# Notebook: a designed minibinder against a Micromonospora peptidase inhibitor

The target is a peptidase inhibitor from Micromonospora; the sequence shown may be only one domain of it. The binder is a 67-residue minibinder. Nothing here has been tested at the bench: the structures are computed, and every effect on binding is a model's prediction.

Target sequence: MIVRRSLAVGALSAAALVAAAGGSGAAAASSAVRAADSSCGFVRTLCVWDQEAYQGNRFTAQAVNPTTGTCVDLAAHGWGNGRVKSARNTANQPARLYANQNCTGASYTIMPSGSYSSITFVSQSVYVY

Starting binder sequence: MDELIKELQEKKATKVKDIEKLIKKYEKKYPGLKAVKRKLKDGKYIFEIAEIIDGKTDIHVLVADPN

The predicted pose of the binder on its target:
């Protein structure tokens, strides 16, 4: 009985974690999958979180074509009403949170390469590149 | 999610059909990854790609010009 319990550990009961015990191959897949974490490991991307300090659920956005930006309606994706509490911007262009869903009204700028651990601005949209 | 976005950027996939092809590849690889394409009023296309891992949601939005 050499399963070692090292197979994903904890409450292993499903075949994906237990029956694949000991070196199945699932380990390779787990390392390739995004962890829900505080990083923004993408180039030219705005990453935002719904908790301070880059915690909680993550929403990321970019314009595919780097020459022009685009407005992303956060509220239409369930991320409006100030759900954004922290952000990281890996782009070399600023991202701007806006008070209205069409990138109008008061704004809050997320500087290029910036990390913002606490955001209190109540946004409904964001302009990203 | 990370693999999909990295490959899109490495391949410089800017055309809608190229983005769709890569998304379909990753939807097959990761059953928990789902994507929806919608056309915006200005003619651009938005791809909303969502994944749930360990109870947390991860959403990536790509906005592409029409092809």

The site on the target centres on an exposed strand, N57 to A63, with V64 just beyond it. Around it lie the loop residues F42 and V43, the strand residues T70 and V72, and the helix residue H77. Arginines R4, R34 and R58 add positive charge. In the starting model, binder strand 3 pairs with the target strand through backbone hydrogen bonds, helix 1 reaches F42 and V43, and strand 2 lies near H77. Each variant below is compared with the baseline, meaning the best design so far.

1. Variant R38K, in binder strand 1. Against the target, R38K is predicted to make for an essentially unchanged binder. In the baseline, R38 only grazes the target's H77; K38 has no lasting contact with the target. The pose shifts, and binder K56 comes near the target's R34, where two positive charges face each other. The change keeps the positive charge at a position that contributes little contact, which may be why little changes. The starting design remains the baseline.

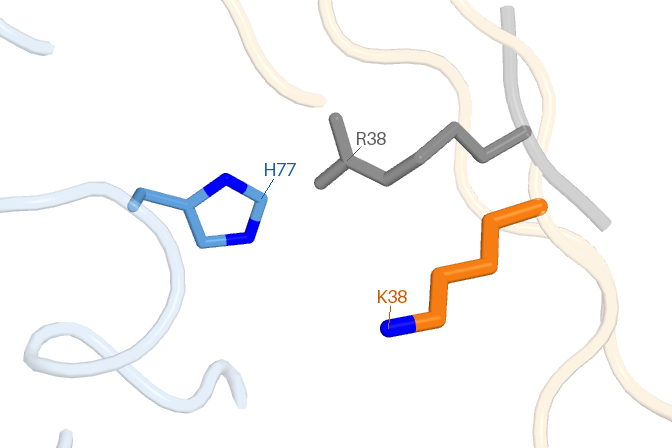
Binder R38K near target H77, with the old side chain gray, the new one orange and the target blue. Only one of the repeated predictions is pictured each time, with dashes for its possible hydrogen bonds; the text follows the consensus of the predictions, so the two can differ.

2. Variant I46E, in binder strand 2. As far as binding the target goes, I46E is predicted to be beneficial. I46 only brushes the target's H77, whereas E46 hydrogen-bonds to it and packs against it, in a slightly moved pose. A likely reason is polarity: glutamate can hydrogen-bond to a histidine, and isoleucine's side chain cannot. I46E is carried forward into the baseline.

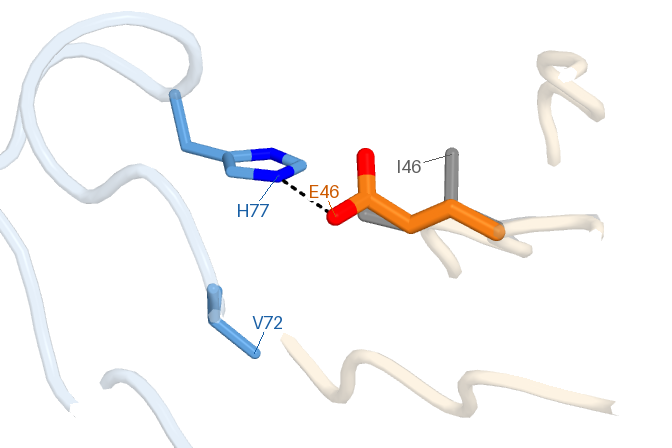
Binder I46E beside target V72 and H77.

3. Variant E48V, also in strand 2, two residues along from E46. Within the binder, the E48V change is predicted to leave affinity for the target about the same. E48 hydrogen-bonds to and packs against the target's H77; V48 hardly meets it. E46 also stops packing on H77, binder H60 loses its hydrogen bond to Q62, and binder V61 no longer packs on V72. Such losses would suggest a weaker binder, so the contacts do not explain this result. The baseline keeps E48.

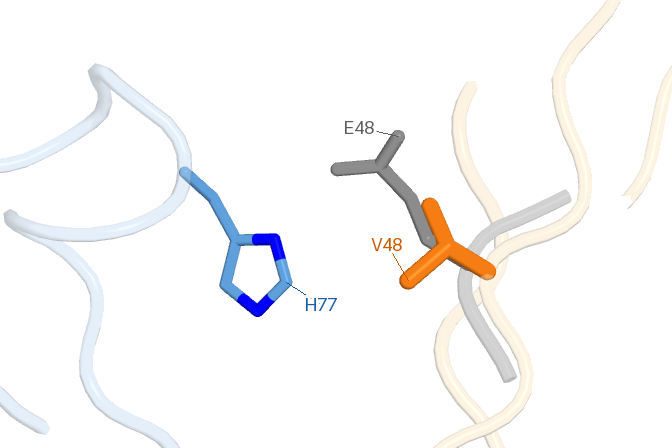
Binder E48V beside target H77.

4. Variant K12N, in the loop after helix 1. K12N may render the binder, relative to the baseline, more potent at binding the target, according to the model. Neither K12 nor N12 has a lasting contact with the target, so any benefit is indirect. As the pose shifts, binder D2 forms a salt bridge with the target's R58, K6 packs on F42, and Q9 hydrogen-bonds to T45. In exchange, I19 loses V64, H60 loses its hydrogen bond to Q62, and V61 loses A61. This mixed exchange does not settle the cause. K12N joins I46E in the baseline.

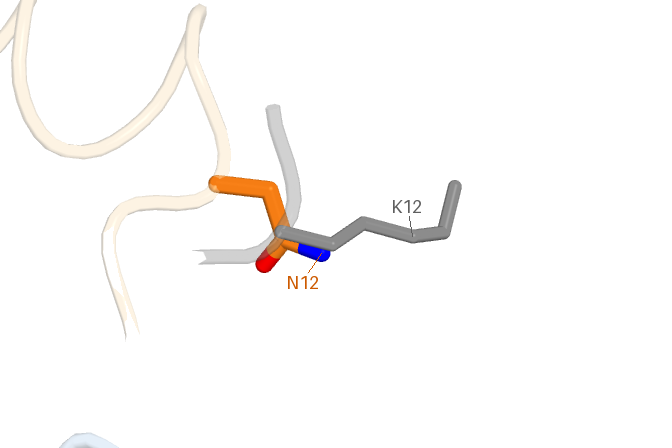
Binder K12N, with no target residue close enough to be drawn.

5. Variant E48V, now tried on the baseline carrying I46E and K12N. If the binder is given E48V here, it will likely bind the target far worse. The local loss is the same as before: E48's hydrogen bond and packing on the target's H77 give way to a glancing touch from V48. Losing a polar partner for H77 may contribute, but the contacts do not show why the same change is predicted to be neutral in the earlier background. The baseline stands.

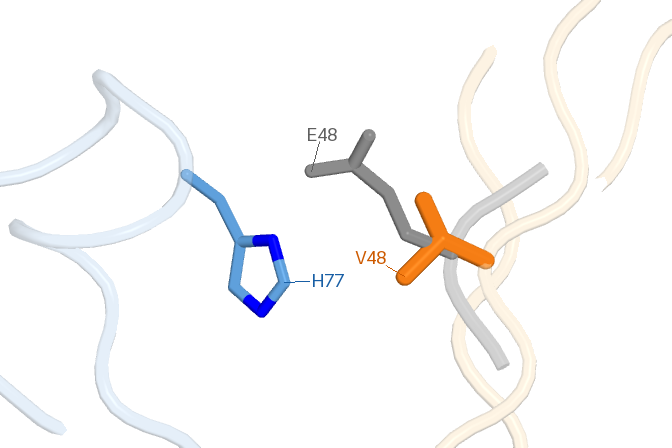
Binder E48V beside target H77, in the background carrying I46E and K12N.

6. Variant M1L, at the binder's first residue. Mutation: M1L | predicted binding call: far weaker than the baseline. Binder M1 lightly touches the target's R58, and L1 has no lasting contact. The pose shifts; binder I53 no longer packs on R34 and T57 loses a hydrogen bond to N57, while Q9 gains one to Q62. Both side chains are hydrophobic, and these modest changes do not account for so large a drop. The baseline keeps M1.

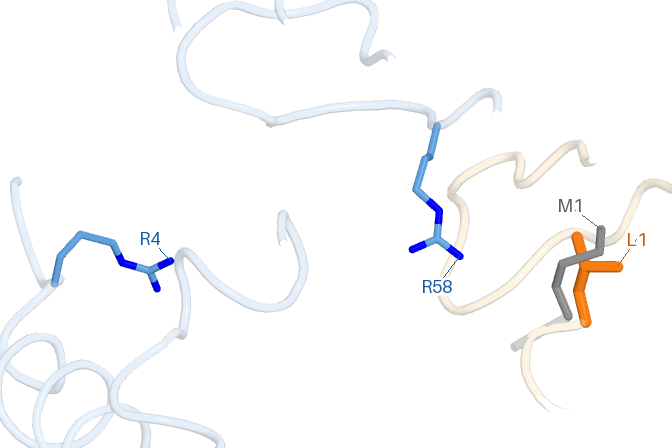
Binder M1L near target R4 and R58.

7. Variant T57N, in binder strand 3. Against the target, T57N is predicted to make for a far worse binder. T57 hydrogen-bonds to the target's N57 through both backbone and side chain, and its backbone pairs with that of R58. N57 on the binder only skims those two residues. Elsewhere, K6 loses F42 and Q9 loses T45, though I19, H60 and V61 regain contacts. Asparagine is also polar, so polarity alone seems insufficient here; its different size may disturb the strand pairing. The baseline keeps T57.

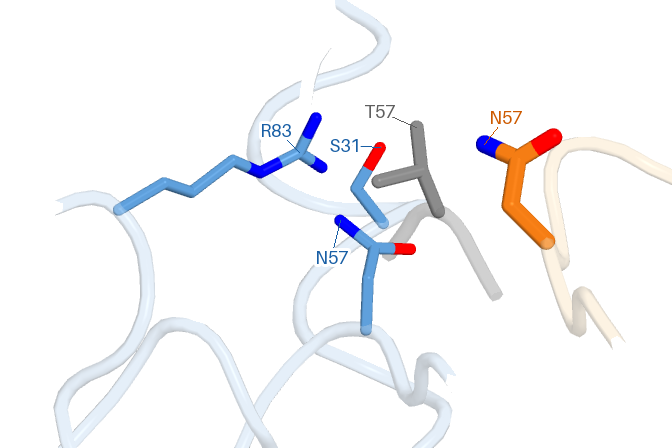
Binder T57N near target S31, N57 and R83.

8. Variant Y30E, in the loop after helix 2. As far as binding the target goes, Y30E is predicted to be detrimental. Y30 packs against the target's R4, but E30 makes no lasting contact, and binder T57 also loses a hydrogen bond to the target's N57. Opposite charge might seem to suit an arginine, yet no salt bridge appears in the model. Loss of the large aromatic surface is the likelier reason. The baseline keeps Y30.

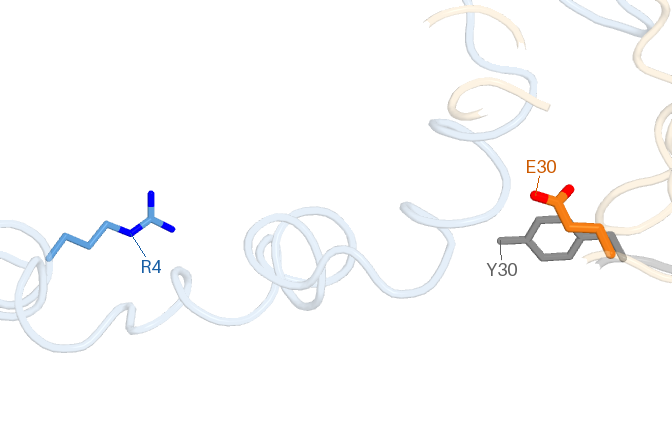
Binder Y30E near target R4.

9. Variant L33F, in the same loop. Within the binder, the L33F change is predicted to decrease affinity for the target. Neither side chain has a lasting contact with the target. The one recorded loss lies elsewhere, in a hydrogen bond from binder T57 to the target's N57. Phenylalanine is bulkier and may disturb the binder's own packing, but the contacts cannot confirm that. The baseline keeps L33.

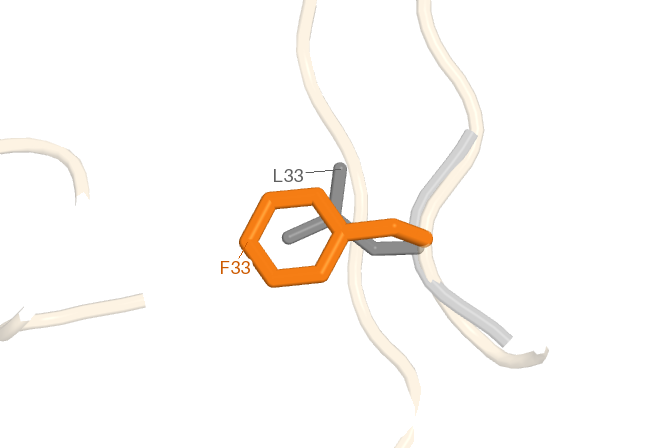
Binder L33F, with the old binder laid onto the new pose and no target residue close enough to be drawn.

10. Variant V61A, in the middle of binder strand 3. V61A may render the binder, relative to the baseline, less potent at binding the target, by the model's estimate. V61 packs on the target's F59, V72 and H77, while its backbone pairs with T60 and Q62. A61 keeps the backbone pairing and the contact with F59 but loses V72 and H77. The smaller side chain probably leaves too little hydrophobic surface to reach them. The baseline keeps V61.

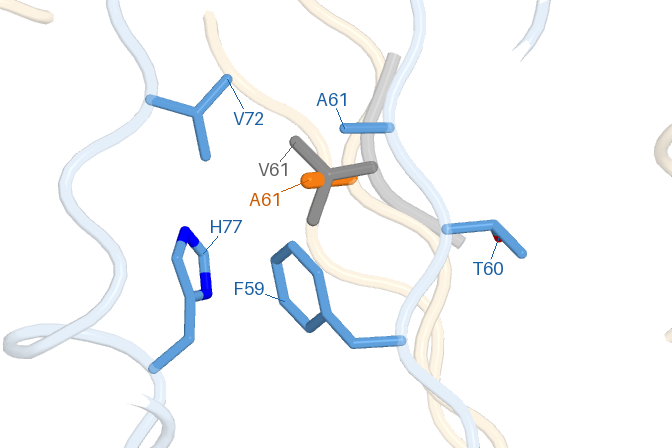
Binder V61A among target F59, T60, A61, V72 and H77.

11. Variant G55N, in the turn between binder strands 2 and 3. If the binder is given G55N, it will likely bind the target far worse. Neither residue has a lasting contact with the target. The pose shifts: K6 loses F42 and Q9 loses its hydrogen bond to T45, while I19 gains V64 and V61 gains A61. Glycine has no side chain, so adding one may strain the turn, though the contacts alone do not prove it. The baseline keeps G55.

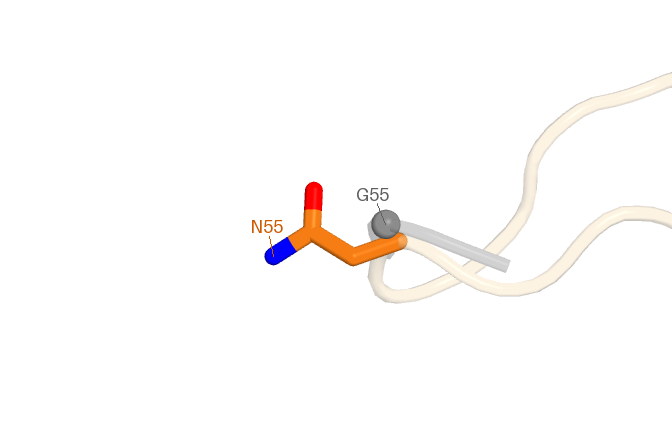
Binder G55N, with no target residue close enough to be drawn.

12. Variant E51R, in binder strand 2. Mutation: E51R | predicted binding call: weakened relative to the baseline. E51 forms a salt bridge with the target's R4. R51 instead sits near R58, positive charge against positive charge. The shifted pose also loses D2's salt bridge with R58, K6's packing on F42 and Q9's hydrogen bond to T45, despite some gains along strand 3 and at I19. Reversed charge is the likely reason. The baseline keeps E51.

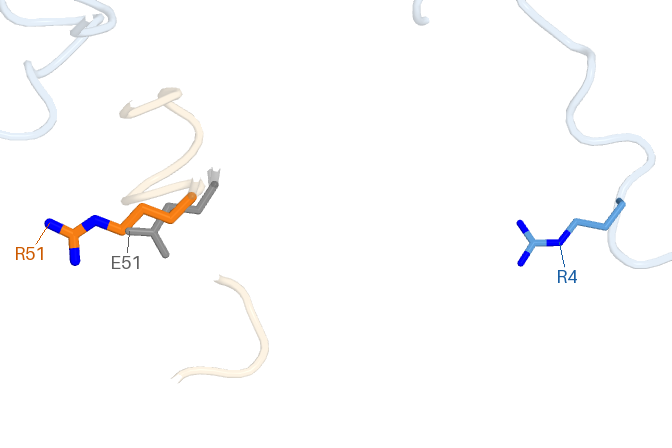
Binder E51R near target R4.

13. Variant Q9F, in binder helix 1. Against the target, Q9F is predicted to make for a far worse binder. Q9 packs on the target's V43, and its side chain hydrogen-bonds to V43's backbone and to T45. F9 packs more widely, on F42, T45, T60 and Q62, and its backbone hydrogen-bonds to Q62. However, D2 loses both F42 and R58, and H60 moves its packing from T60 to F42. The added aromatic surface apparently does not repay the lost polar contacts. The baseline keeps Q9.

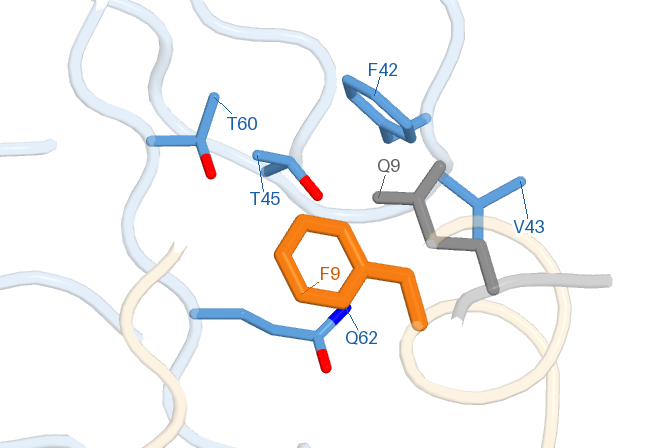
Binder Q9F among target F42, V43, T45, T60 and Q62.

14. Variant I19P, in binder helix 2. As far as binding the target goes, I19P is predicted to be detrimental. I19 just reaches the target's V64; P19 has no lasting contact. The pose shifts, and helix 1 loses D2's salt bridge with R58, K6's packing on F42 and Q9's hydrogen bond to T45. Proline restricts the backbone, which may disturb the helix and the pose with it. The baseline keeps I19.

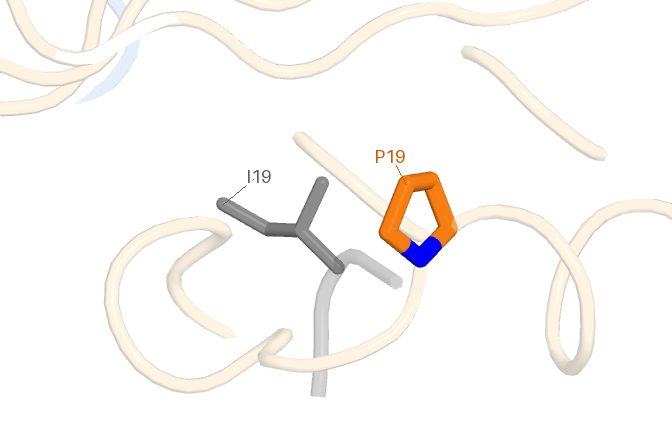
Binder I19P, with the old binder laid onto the new pose and no target residue close enough to be drawn.

15. Variant H60N, in binder strand 3. Within the binder, the H60N change is predicted to decrease affinity for the target by a large margin. H60 hydrogen-bonds to the target's T60 and packs on it; N60 keeps the hydrogen bond but not the packing. K6 also loses F42, and Q9 loses V43 packing and its T45 hydrogen bond. The smaller, non-aromatic side chain may cover T60 too poorly. The baseline keeps H60.

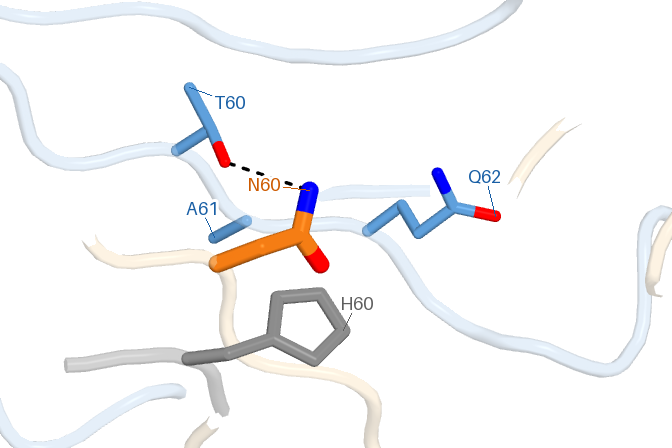
Binder H60N near target T60, A61 and Q62.

16. Variant E46K, at the strand 2 position already changed from isoleucine. E46K may render the binder, relative to the baseline, less potent at binding the target, the model suggests. E46 both hydrogen-bonds to and packs on the target's H77. K46 keeps the hydrogen bond but loses the packing as the pose shifts. Hydrogen bonding alone therefore seems not to be enough, and the switch from negative to positive charge may also count against it. The baseline keeps E46.

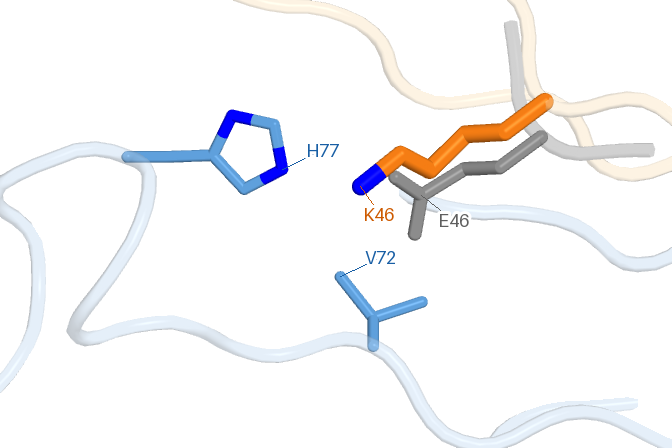
Binder E46K beside target V72 and H77.

17. Variant K56H, at the start of binder strand 3. If the binder is given K56H, it will likely bind the target worse. K56 only grazes the target's G56 and N57, while H56 packs on R34 and G56. At the same time, binder I53 loses its own packing on R34. The new contact may simply replace an existing one, leaving no clear gain. The baseline keeps K56.

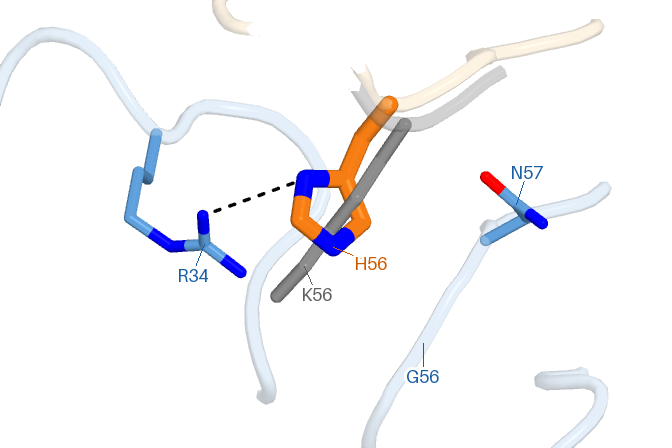
Binder K56H near target R34, G56 and N57.

18. Variant H60D, at the strand 3 position tested earlier with asparagine. Mutation: H60D | predicted binding call: weakened relative to the baseline. D60 keeps the hydrogen bond to the target's T60 but, like N60, loses the packing. Q9, I19 and D58 gain contacts, while I53 loses R34 and T57 loses a hydrogen bond to N57 and its backbone pairing with R58. Loss of histidine's larger aromatic surface fits both variants. The baseline keeps H60.

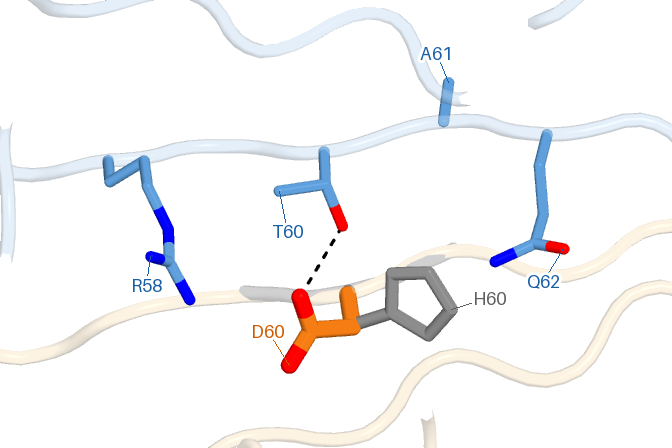
Binder H60D near target R58, T60, A61 and Q62.

The best design is therefore the starting binder with I46E and K12N. It is predicted to bind far better than the start, and the model is confident in its interface.

Final binder sequence: MDELIKELQEKNATKVKDIEKLIKKYEKKYPGLKAVKRKLKDGKYEFEIAEIIDGKTDIHVLVADPN

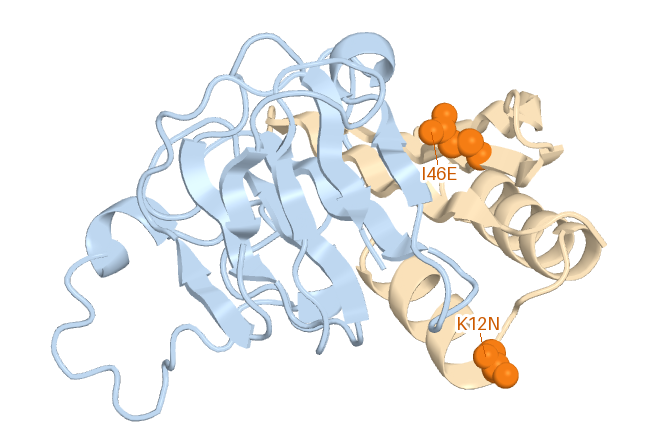
The whole final complex, with the target pale blue, the binder pale orange and the side chains that differ from the start shown as orange spheres.

What this target wants, as far as the predictions favor anything, is a binder strand paired along its own exposed strand. T57 to V63 of the binder carry that pairing. Threonine is favored over asparagine at 57, and valine over the smaller alanine at 61, where it reaches V72 and H77. At 60, histidine is favored over asparagine and aspartate, which keep the hydrogen bond to T60 but lose the packing.

Beside that strand, the target's H77 favors glutamate at binder position 46 over both isoleucine and lysine. Glutamate at 48 also looks worth keeping in the final background, although replacing it with valine is predicted to be neutral earlier. Near the target's R4, the predictions favor an acid at 51 and an aromatic at 30. On helix 1, Q9's polar contacts with V43 and T45 are favored over a bulky phenylalanine. D2's salt bridge with R58 looks useful but is never tested directly.

Changes to avoid include positive charge at 46 or 51, proline at 19, and asparagine in place of G55. Positions without lasting target contact still matter: L33 is favored over phenylalanine, and N12 over lysine, for reasons the contacts leave open. The same caution covers M1, whose replacement by leucine is predicted to be costly without a clear cause.